# Redesigning a minibinder for a Rotaria CRAL-TRIO protein

The target is a CRAL-TRIO domain-containing protein from Rotaria.

Target sequence: MSLLRSSSKDDNDVDSDEVDGVISCVIDNIPVNIDAKTITPFKSVISSAGTLHEDNQTLVIALYGCWLPDHRLREYRYIMDQLFYYVYHKLEKLVVNDYVLIYFHGATPKHRTPDLKFLRKCYQMINFRLRKNLREVYVVHPTRWLRTIIALSRPFFSKKFYHKINYLYTIAELERQFPRNRLSIPAIIEHYQ

Starting minibinder: MREQFIRELRELKERGASIEEMYDFISDFLEEHLEEDDEDEDEYLEEAYKILYGDDFYDNVDF

This is the structural model for those sequences.
């Protein structure tokens, strides 16, 4: 755990909302009850990685594809819906100013990759503030398959969102892009090519 | 080779293949036939885009 993650309030605010296995929140003025027990094994899919060194205000959010639920799980669709609500709730609580997403695709098999219908639904539910404050998206270790899917999925993205997507093919490129950030990169991803 | 790509992708669409099946075909074809950083890749993706969305745009929008 980095020194930046020792800010206990920001890291634990979502989890502190849990009462009796339920995280109650409001997403776009709709009350939502998140089944915390069901998504507990997958909470590591999203984490805060501190702020950009250059301004100390732009939040860095990491997403890890290799830890997404396996589509073969019995209640896969329910799990994914609950996990999306958790991720959205965490973003809403963490994001005050601009933010950057780093999506780590390394070591992510296809059976942990959400289908296009689900991704379109998630994109449509993201509110204007979270869309506006998103500065860049970095995709780390993009396979040709993933690059092809992103290119072909253009009708489902705004032009502004599509132009925010950047590919980083190696951890060295990632470190060059974020030379002064303290990124905690899990070992399984660090050893991926 | 471009003509083969277009013909095979159109055949997939005419048979009622899902969009995910067509995406997999496109990705597999590019992986097999084009080197990384091939200048022609954009041309294949533009043709694929036209086949996927130009003929059946409403179906792809509605999911």
């Amino acid at each position: 755990m980095s020194l930046l993650r020792s800010s206990s309030k920001d890291d634990n605010d979502v989890d502190s909302d849990e009462v009796d296995g339920v995280i109650s929140c409001v997403i776009d003025n709709i009350p939502v009850n998140i089944d915390a027990k069901t998504i507990t094994p997958f909470k590591s899919v999203i984490s805060s990685a501190g702020t950009l060194h250059e301004d100390n205000q732009t939040l860095v959010i990491a997403l890890y594809g290799c830890w997404l639920p396996d589509h073969r799980l019995r209640e896969y669709r329910y799990i994914m819906d609950q996990l999306f609500y958790y991720v959205y709730h965490k973003l809403e609580k963490l994001v005050v100013n601009d933010y950057v997403l780093i999506y780590f695709h390394g070591a992510t098999p296809k059976h942990r990759t959400p289908d296009l219908k689900f991704l379109r639904k998630c994109y449509q539910m993201i509110n204007f503030r979270l869309r506006k404050n998103l500065r860049e998206v970095y995709v780390v270790h993009p396979t040709r398959w993933l690059r092809t899917i992103i290119a072909l999925s253009r009708p489902f993205f705004s032009k502004k969102f599509y132009h925010k997507i950047n590919y980083l093919y190696t951890i060295a490129e990632l470190e060059r892009q974020f030379p002064r950030n303290r990124l905690s990169i899990p070992a399984i991803i660090e050893h991926y090519q | 080779m471009r003509e083969q790509f277009i013909r095979e992708l159109r055949e997939l669409k005419e048979r009622g293949a899902s969009i995910e099946e067509m995406y997999d075909f496109i990705s597999d074809f590019l992986e097999e036939h084009l080197e990384e950083d091939d200048e022609d890749e954009d041309e294949y993706l533009e043709e694929a885009y036209k086949i996927l969305y130009g003929d059946d745009f409403y179906d792809n929008v509605d999911f």

All structures and outcomes here are computed predictions that no experiment has verified.

## Design 1: Y53F

Tyr53, on the binder's third helix, lies against the target's Pro155 and hydrogen-bonds to the backbone of Leu152. Y53F keeps the ring and removes the hydroxyl.

Our model estimates that the swap diminishes binding, so the starting sequence remains the working design. The variant cannot be placed reliably, but the likely cost is that hydrogen bond, which a phenylalanine side chain cannot make.

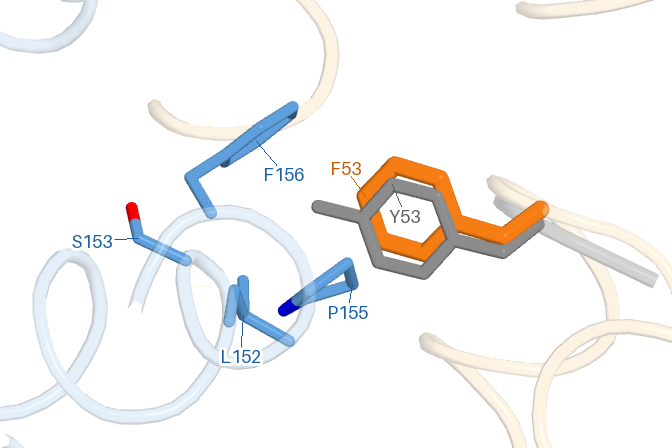
Y53F on the earlier pose near Leu152, Pro155 and Phe156, with the old side chain gray, the new one orange and target residues blue. Throughout, dashed lines are the polar contacts of just the one model drawn; only those that persist from model to model count as bonds in the text.

## Design 2: I26V

Ile26, on the binder's second helix, rests against the target's Leu152. I26V shortens it by one carbon.

With I26V, the binder is predicted to hold the target more firmly, and this becomes the working design. Val26 keeps Leu152 and adds Thr148. The binder's Leu45 trades Leu152 for Thr148 and Ala151, and its Glu41 gains a salt bridge to Arg147. The smaller side chain probably lets both helices settle more closely against the target.

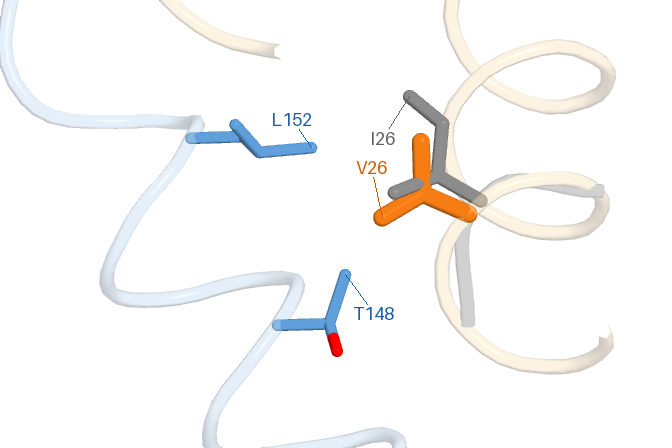
I26V with the target's Thr148 and Leu152.

## Design 3: E41H

Glu41, on the binder's third helix, forms salt bridges with the target's Arg144 and Arg147. E41H replaces its carboxylate with a mostly neutral ring.

Taken on its own, E41H appears to disfavor binding strongly in the model, and Glu41 stays. No dependable complex emerges. Histidine is presumably a poor substitute for a negative charge between these arginines.

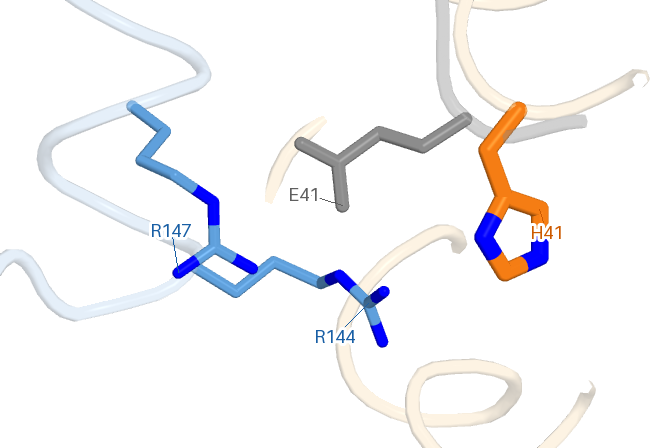
E41H on the earlier pose, with the target's Arg144 and Arg147.

## Design 4: E36Q/E41P

Glu36, in the binder loop before the third helix, pairs with the target's Arg147 and has a backbone hydrogen bond to Arg144. Glu41 pairs with both arginines, and E36Q/E41P neutralizes both glutamates.

The model estimates a large drop in binding, and neither swap is kept. The binder's position becomes uncertain. Losing the charges is a plausible cause, though proline may also distort the helix, and the two swaps' effects cannot be separated.

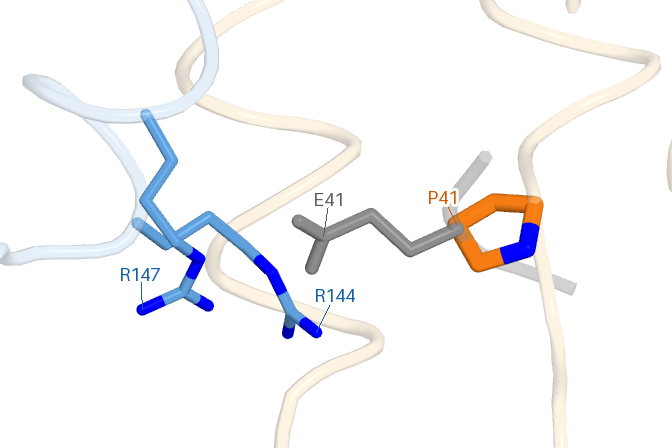
E41P on the earlier pose, with the target's Arg144 and Arg147.

## Design 5: S27E/E31F

On the binder's second helix, Ser27 sits against the target's Trp145 and Thr148, while Glu31 forms a salt bridge with Arg144. S27E/E31F puts an acid at the first site and an aromatic ring at the second.

With this pair, the binder is expected to hold the target far less firmly, so the working design stands. The model finds no convincing arrangement. Glutamate may be too long and charged for the space beside Trp145, and phenylalanine cannot keep the salt bridge; either could be responsible.

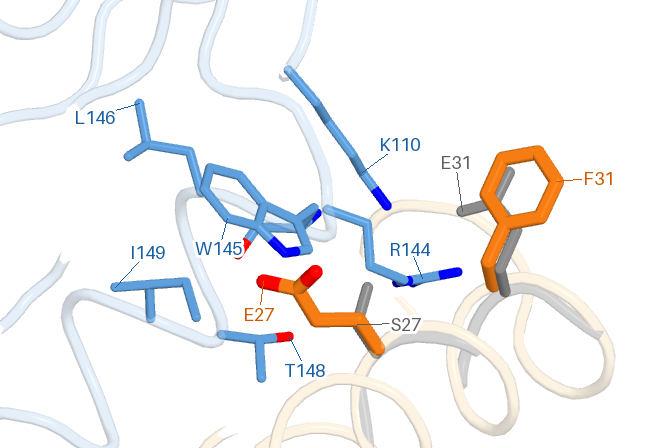
S27E/E31F on the earlier pose, with target residues including Arg144, Trp145 and Thr148.

## Design 6: L30F/E31R

The binder's Leu30, also on the second helix, leans on the target's Arg144 and hydrogen-bonds to it through the backbone. L30F/E31R enlarges this residue and reverses the charge of Glu31, which pairs with the same arginine.

Taken together, the swaps appear to disfavor predicted binding heavily, and the pair is dropped. There is no trustworthy pose to inspect. Repulsion between the binder's Arg31 and the target's Arg144 is the natural suspect, although this design does not isolate it.

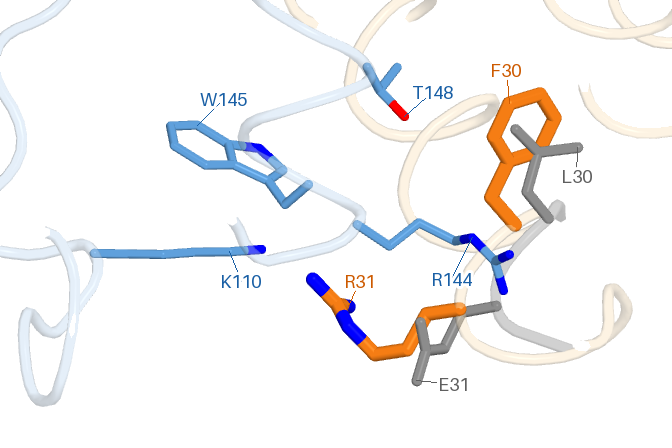
L30F/E31R on the earlier pose, with the target's Lys110, Arg144, Trp145 and Thr148.

## Design 7: Y23L

Tyr23 reaches from the binder's second helix into a hydrophobic patch formed by the target's Leu116, Ile149 and Leu152, and hydrogen-bonds to the Leu152 backbone. Y23L substitutes a shorter, aliphatic side chain.

Our model estimates that this sharply diminishes binding, so Tyr23 is retained. The docking is no longer well defined. Leucine suits a greasy surface, but it probably lacks the reach of tyrosine and has no hydroxyl to offer the backbone.

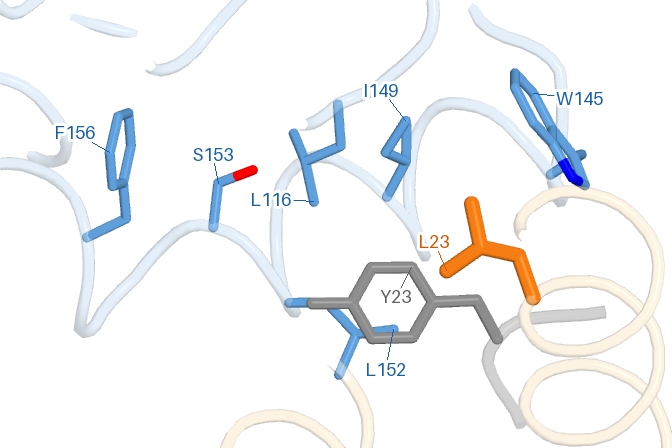
Y23L among target residues including Leu116, Ile149 and Leu152.

## Design 8: L30Y

L30Y changes only the binder's Leu30, which touches the target's Arg144 through both side chain and backbone.

With tyrosine here, the predicted hold on the target is weaker, and the working design is unchanged. The binder adopts a different pose, in which Tyr30 meets Trp145 instead of Arg144. The tyrosine, with its polar tip, may fit the original site poorly in this sequence, but the contacts do not show why.

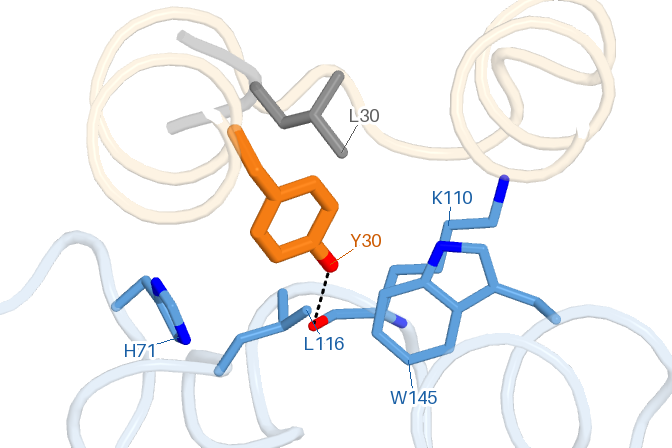
L30Y with the old binder laid onto the new pose, near the target's His71, Lys110, Leu116 and Trp145.

## Design 9: I19G

Ile19, early in the binder's second helix, lies against the target's Phe156. I19G removes its side chain.

By itself, I19G appears to count heavily against binding in the prediction, and it is set aside. The model cannot settle on a placement. Glycine gives up the hydrophobic contact and tends to loosen a helix, and both effects could contribute.

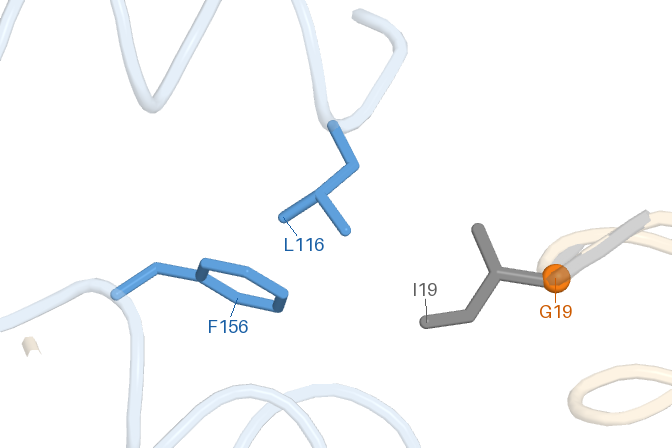
I19G on the earlier pose, with the target's Leu116 and Phe156.

## Design 10: E41N

E41N puts a short, neutral amide in place of the binder's Glu41, the partner of the target's Arg144 and Arg147.

The model estimates that binding falls, so the glutamate stays. The pose changes, and Asn41 makes no consistent contact with the target. Together with the histidine variant, this suggests that polarity alone is not enough here and that the negative charge matters.

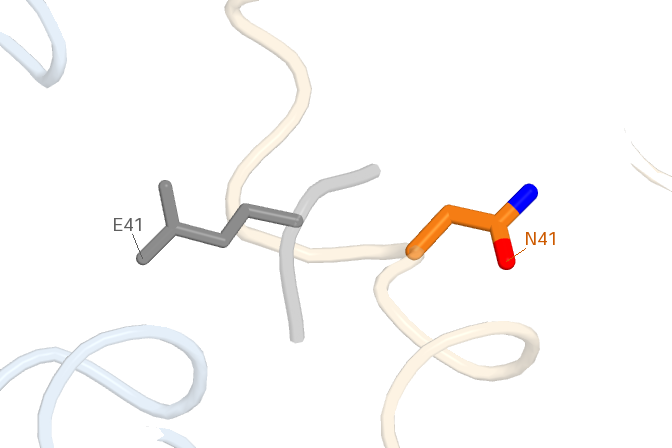
E41N with the old binder laid onto the new pose, and no target residue close enough to draw.

## Design 11: A48S

Ala48, on the binder's third helix, only grazes the target's Leu152. A48S adds a hydroxyl.

With A48S, the binder is predicted to hold the target less firmly, and the swap is left out. Ser48 still just brushes Leu152, yet the overall pose differs. So light a contact explains little; serine may sit poorly in a nonpolar setting, or support the helix less well than alanine.

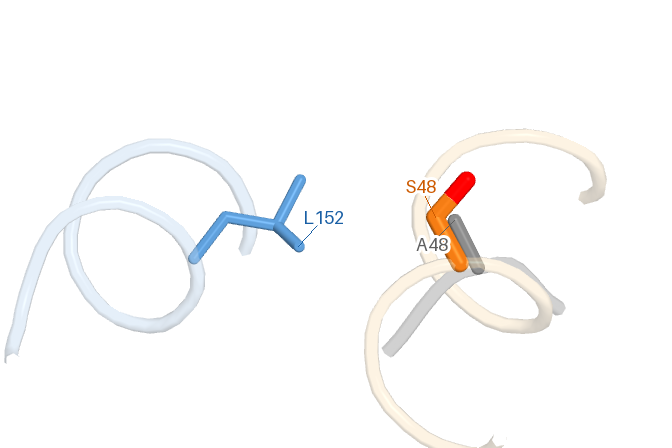
A48S with the old binder laid onto the new pose, beside the target's Leu152.

## Design 12: S27A/V61F

The binder's Ser27 touches the target's Trp145 and Thr148, whereas Val61, in the binder's C-terminal tail, has no lasting target contact. S27A/V61F removes a hydroxyl from the first and gives the second a ring.

Taken as a pair, the swaps appear to favor binding strongly in the model, and both enter the working design. Ala27 keeps the serine's partners and adds Ile149, while Phe61 lies against Arg154 and Pro155. Elsewhere, the binder's Glu20 meets Leu116 and Lys117, and its Asp28 pairs with Lys110. The binder loses Asp24's hydrogen bond to Trp145, Val26's contact with Thr148 and Leu30's close fit against Arg144.

Alanine plausibly suits its snug, largely nonpolar site, and the ring may anchor the tail. Neither swap is tested alone, so they share the credit.

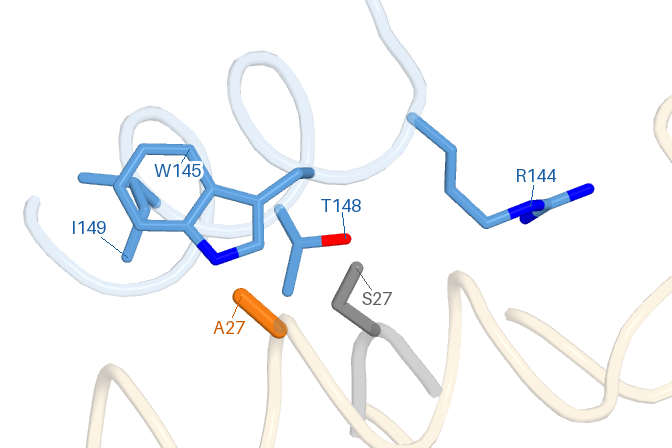
S27A with the target's Arg144, Trp145, Thr148 and Ile149.

## Design 13: I19L/L30F

In the working design, Ile19 contacts the target's Phe156, and Leu30 now only skims Arg144 and Thr148. I19L/L30F reshapes the first and enlarges the second.

Our model estimates that the pair boosts binding, and both swaps are carried forward. Leu19 reaches Leu116 as well as Phe156. Phe30 fits against Arg144 and Thr148, with a backbone hydrogen bond to Arg144. The binder's Leu45 gains contact with Ala151, while Glu20 no longer lies against Lys117 and Glu36 loses its backbone bond to Arg144.

Fuller packing along the second helix is the likely benefit, though it cannot be assigned to either swap. Phe30 is evidently tolerated here, which adds to the suspicion on E31R in design 6. Its contrast with Tyr30 could reflect the hydroxyl or the other changes in sequence.

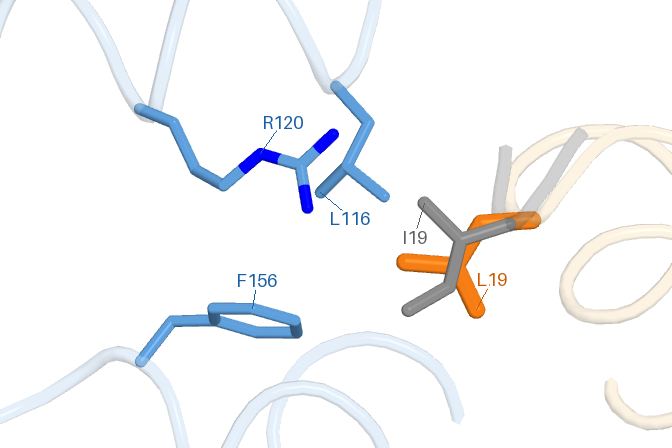
I19L with the target's Leu116, Arg120 and Phe156.

## Design 14: Y23F

The binder's Tyr23 now touches the target's Leu116, Ile149, Leu152 and Ser153, and still hydrogen-bonds to the Leu152 backbone. Y23F removes only its hydroxyl.

With Y23F, the computed hold on the target is much weaker, so the tyrosine stays. In an altered pose, Phe23 contacts Leu116, Leu152 and Phe156, without the hydrogen bond. Since leucine also fares badly, hydrophobic bulk seems insufficient, and the hydroxyl probably helps fix the helix in place.

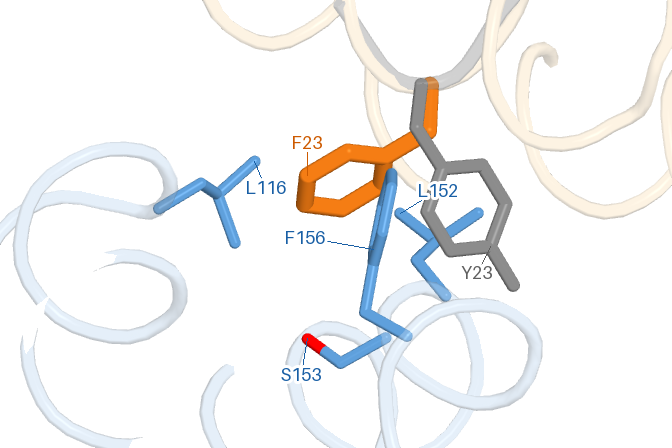
Y23F with the old binder laid onto the new pose, near the target's Leu116, Leu152, Ser153 and Phe156.

## Design 15: D28V/Y49L

Asp28, on the binder's second helix, forms a salt bridge with the target's Lys110 and a hydrogen bond with Trp145. Tyr49, on the third, lies against Ala151 and Leu152 and hydrogen-bonds to the Ala151 backbone. D28V/Y49L makes both aliphatic.

Together, the swaps appear to disfavor predicted binding by a wide margin, and neither is kept. Val28 has no stable target partner, and Leu49 touches Leu152 and Pro155 without the hydrogen bond. The binder's Ala27 also loses Ile149, and in the tail Phe61 loses Arg154, as does the backbone of Phe63. The missing polar anchors probably loosen the interface, though either swap might dominate.

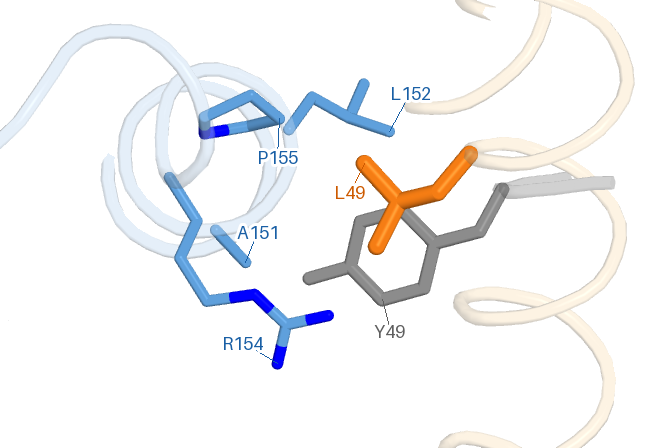
Y49L with the target's Ala151, Leu152, Arg154 and Pro155.

## What this target wants

The best design overall is design 13, carrying I19L/I26V/S27A/L30F/V61F. It is predicted to bind far better than the start, with a confidently modelled interface.

Final sequence: MREQFIRELRELKERGASLEEMYDFVADFFEEHLEEDDEDEDEYLEEAYKILYGDDFYDNFDF

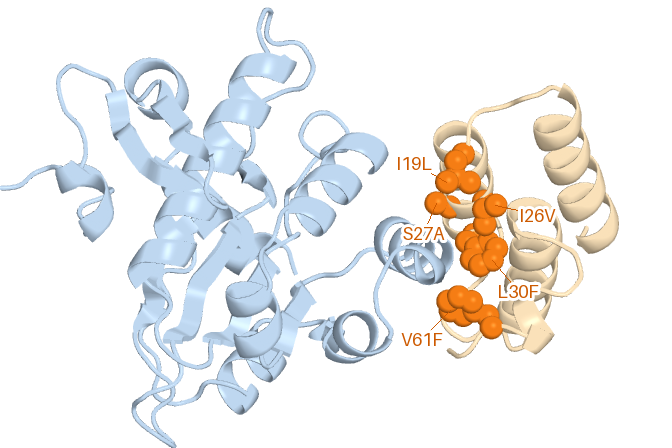
The final complex, with the target pale blue, the binder pale orange and the side chains that differ from the start as orange spheres.

The predictions favor a binder that covers the target's hydrophobic surface around Leu116, Ile149, Leu152, Pro155 and Phe156 while hydrogen-bonding to its backbone. Tyrosines at binder positions 23 and 53 do both, each bonding to Leu152, and both resist replacement by phenylalanine. Tyr49 plays a similar part at Ala151, though it is never tested alone.

Around these anchors, the model prefers nonpolar side chains sized to their sites: leucine at binder position 19, valine at 26, alanine at 27 and 48, and phenylalanine at 30 and 61. Of the adopted swaps, only I26V has support on its own.

The target's basic residues call for acids. The evidence is clearest for the binder's Glu41, facing Arg144. In the final model, its Glu36 also pairs with Arg144 and Arg147, Asp28 with Lys110, and Asp62 with Lys159.

The predictions argue against stripping the tyrosine hydroxyls, neutralizing Glu41, or placing glycine at binder position 19, tyrosine at 30 or serine at 48. More tentatively, they discourage a long acidic side chain at 27 and the loss of the acid at 28, 31 or 36.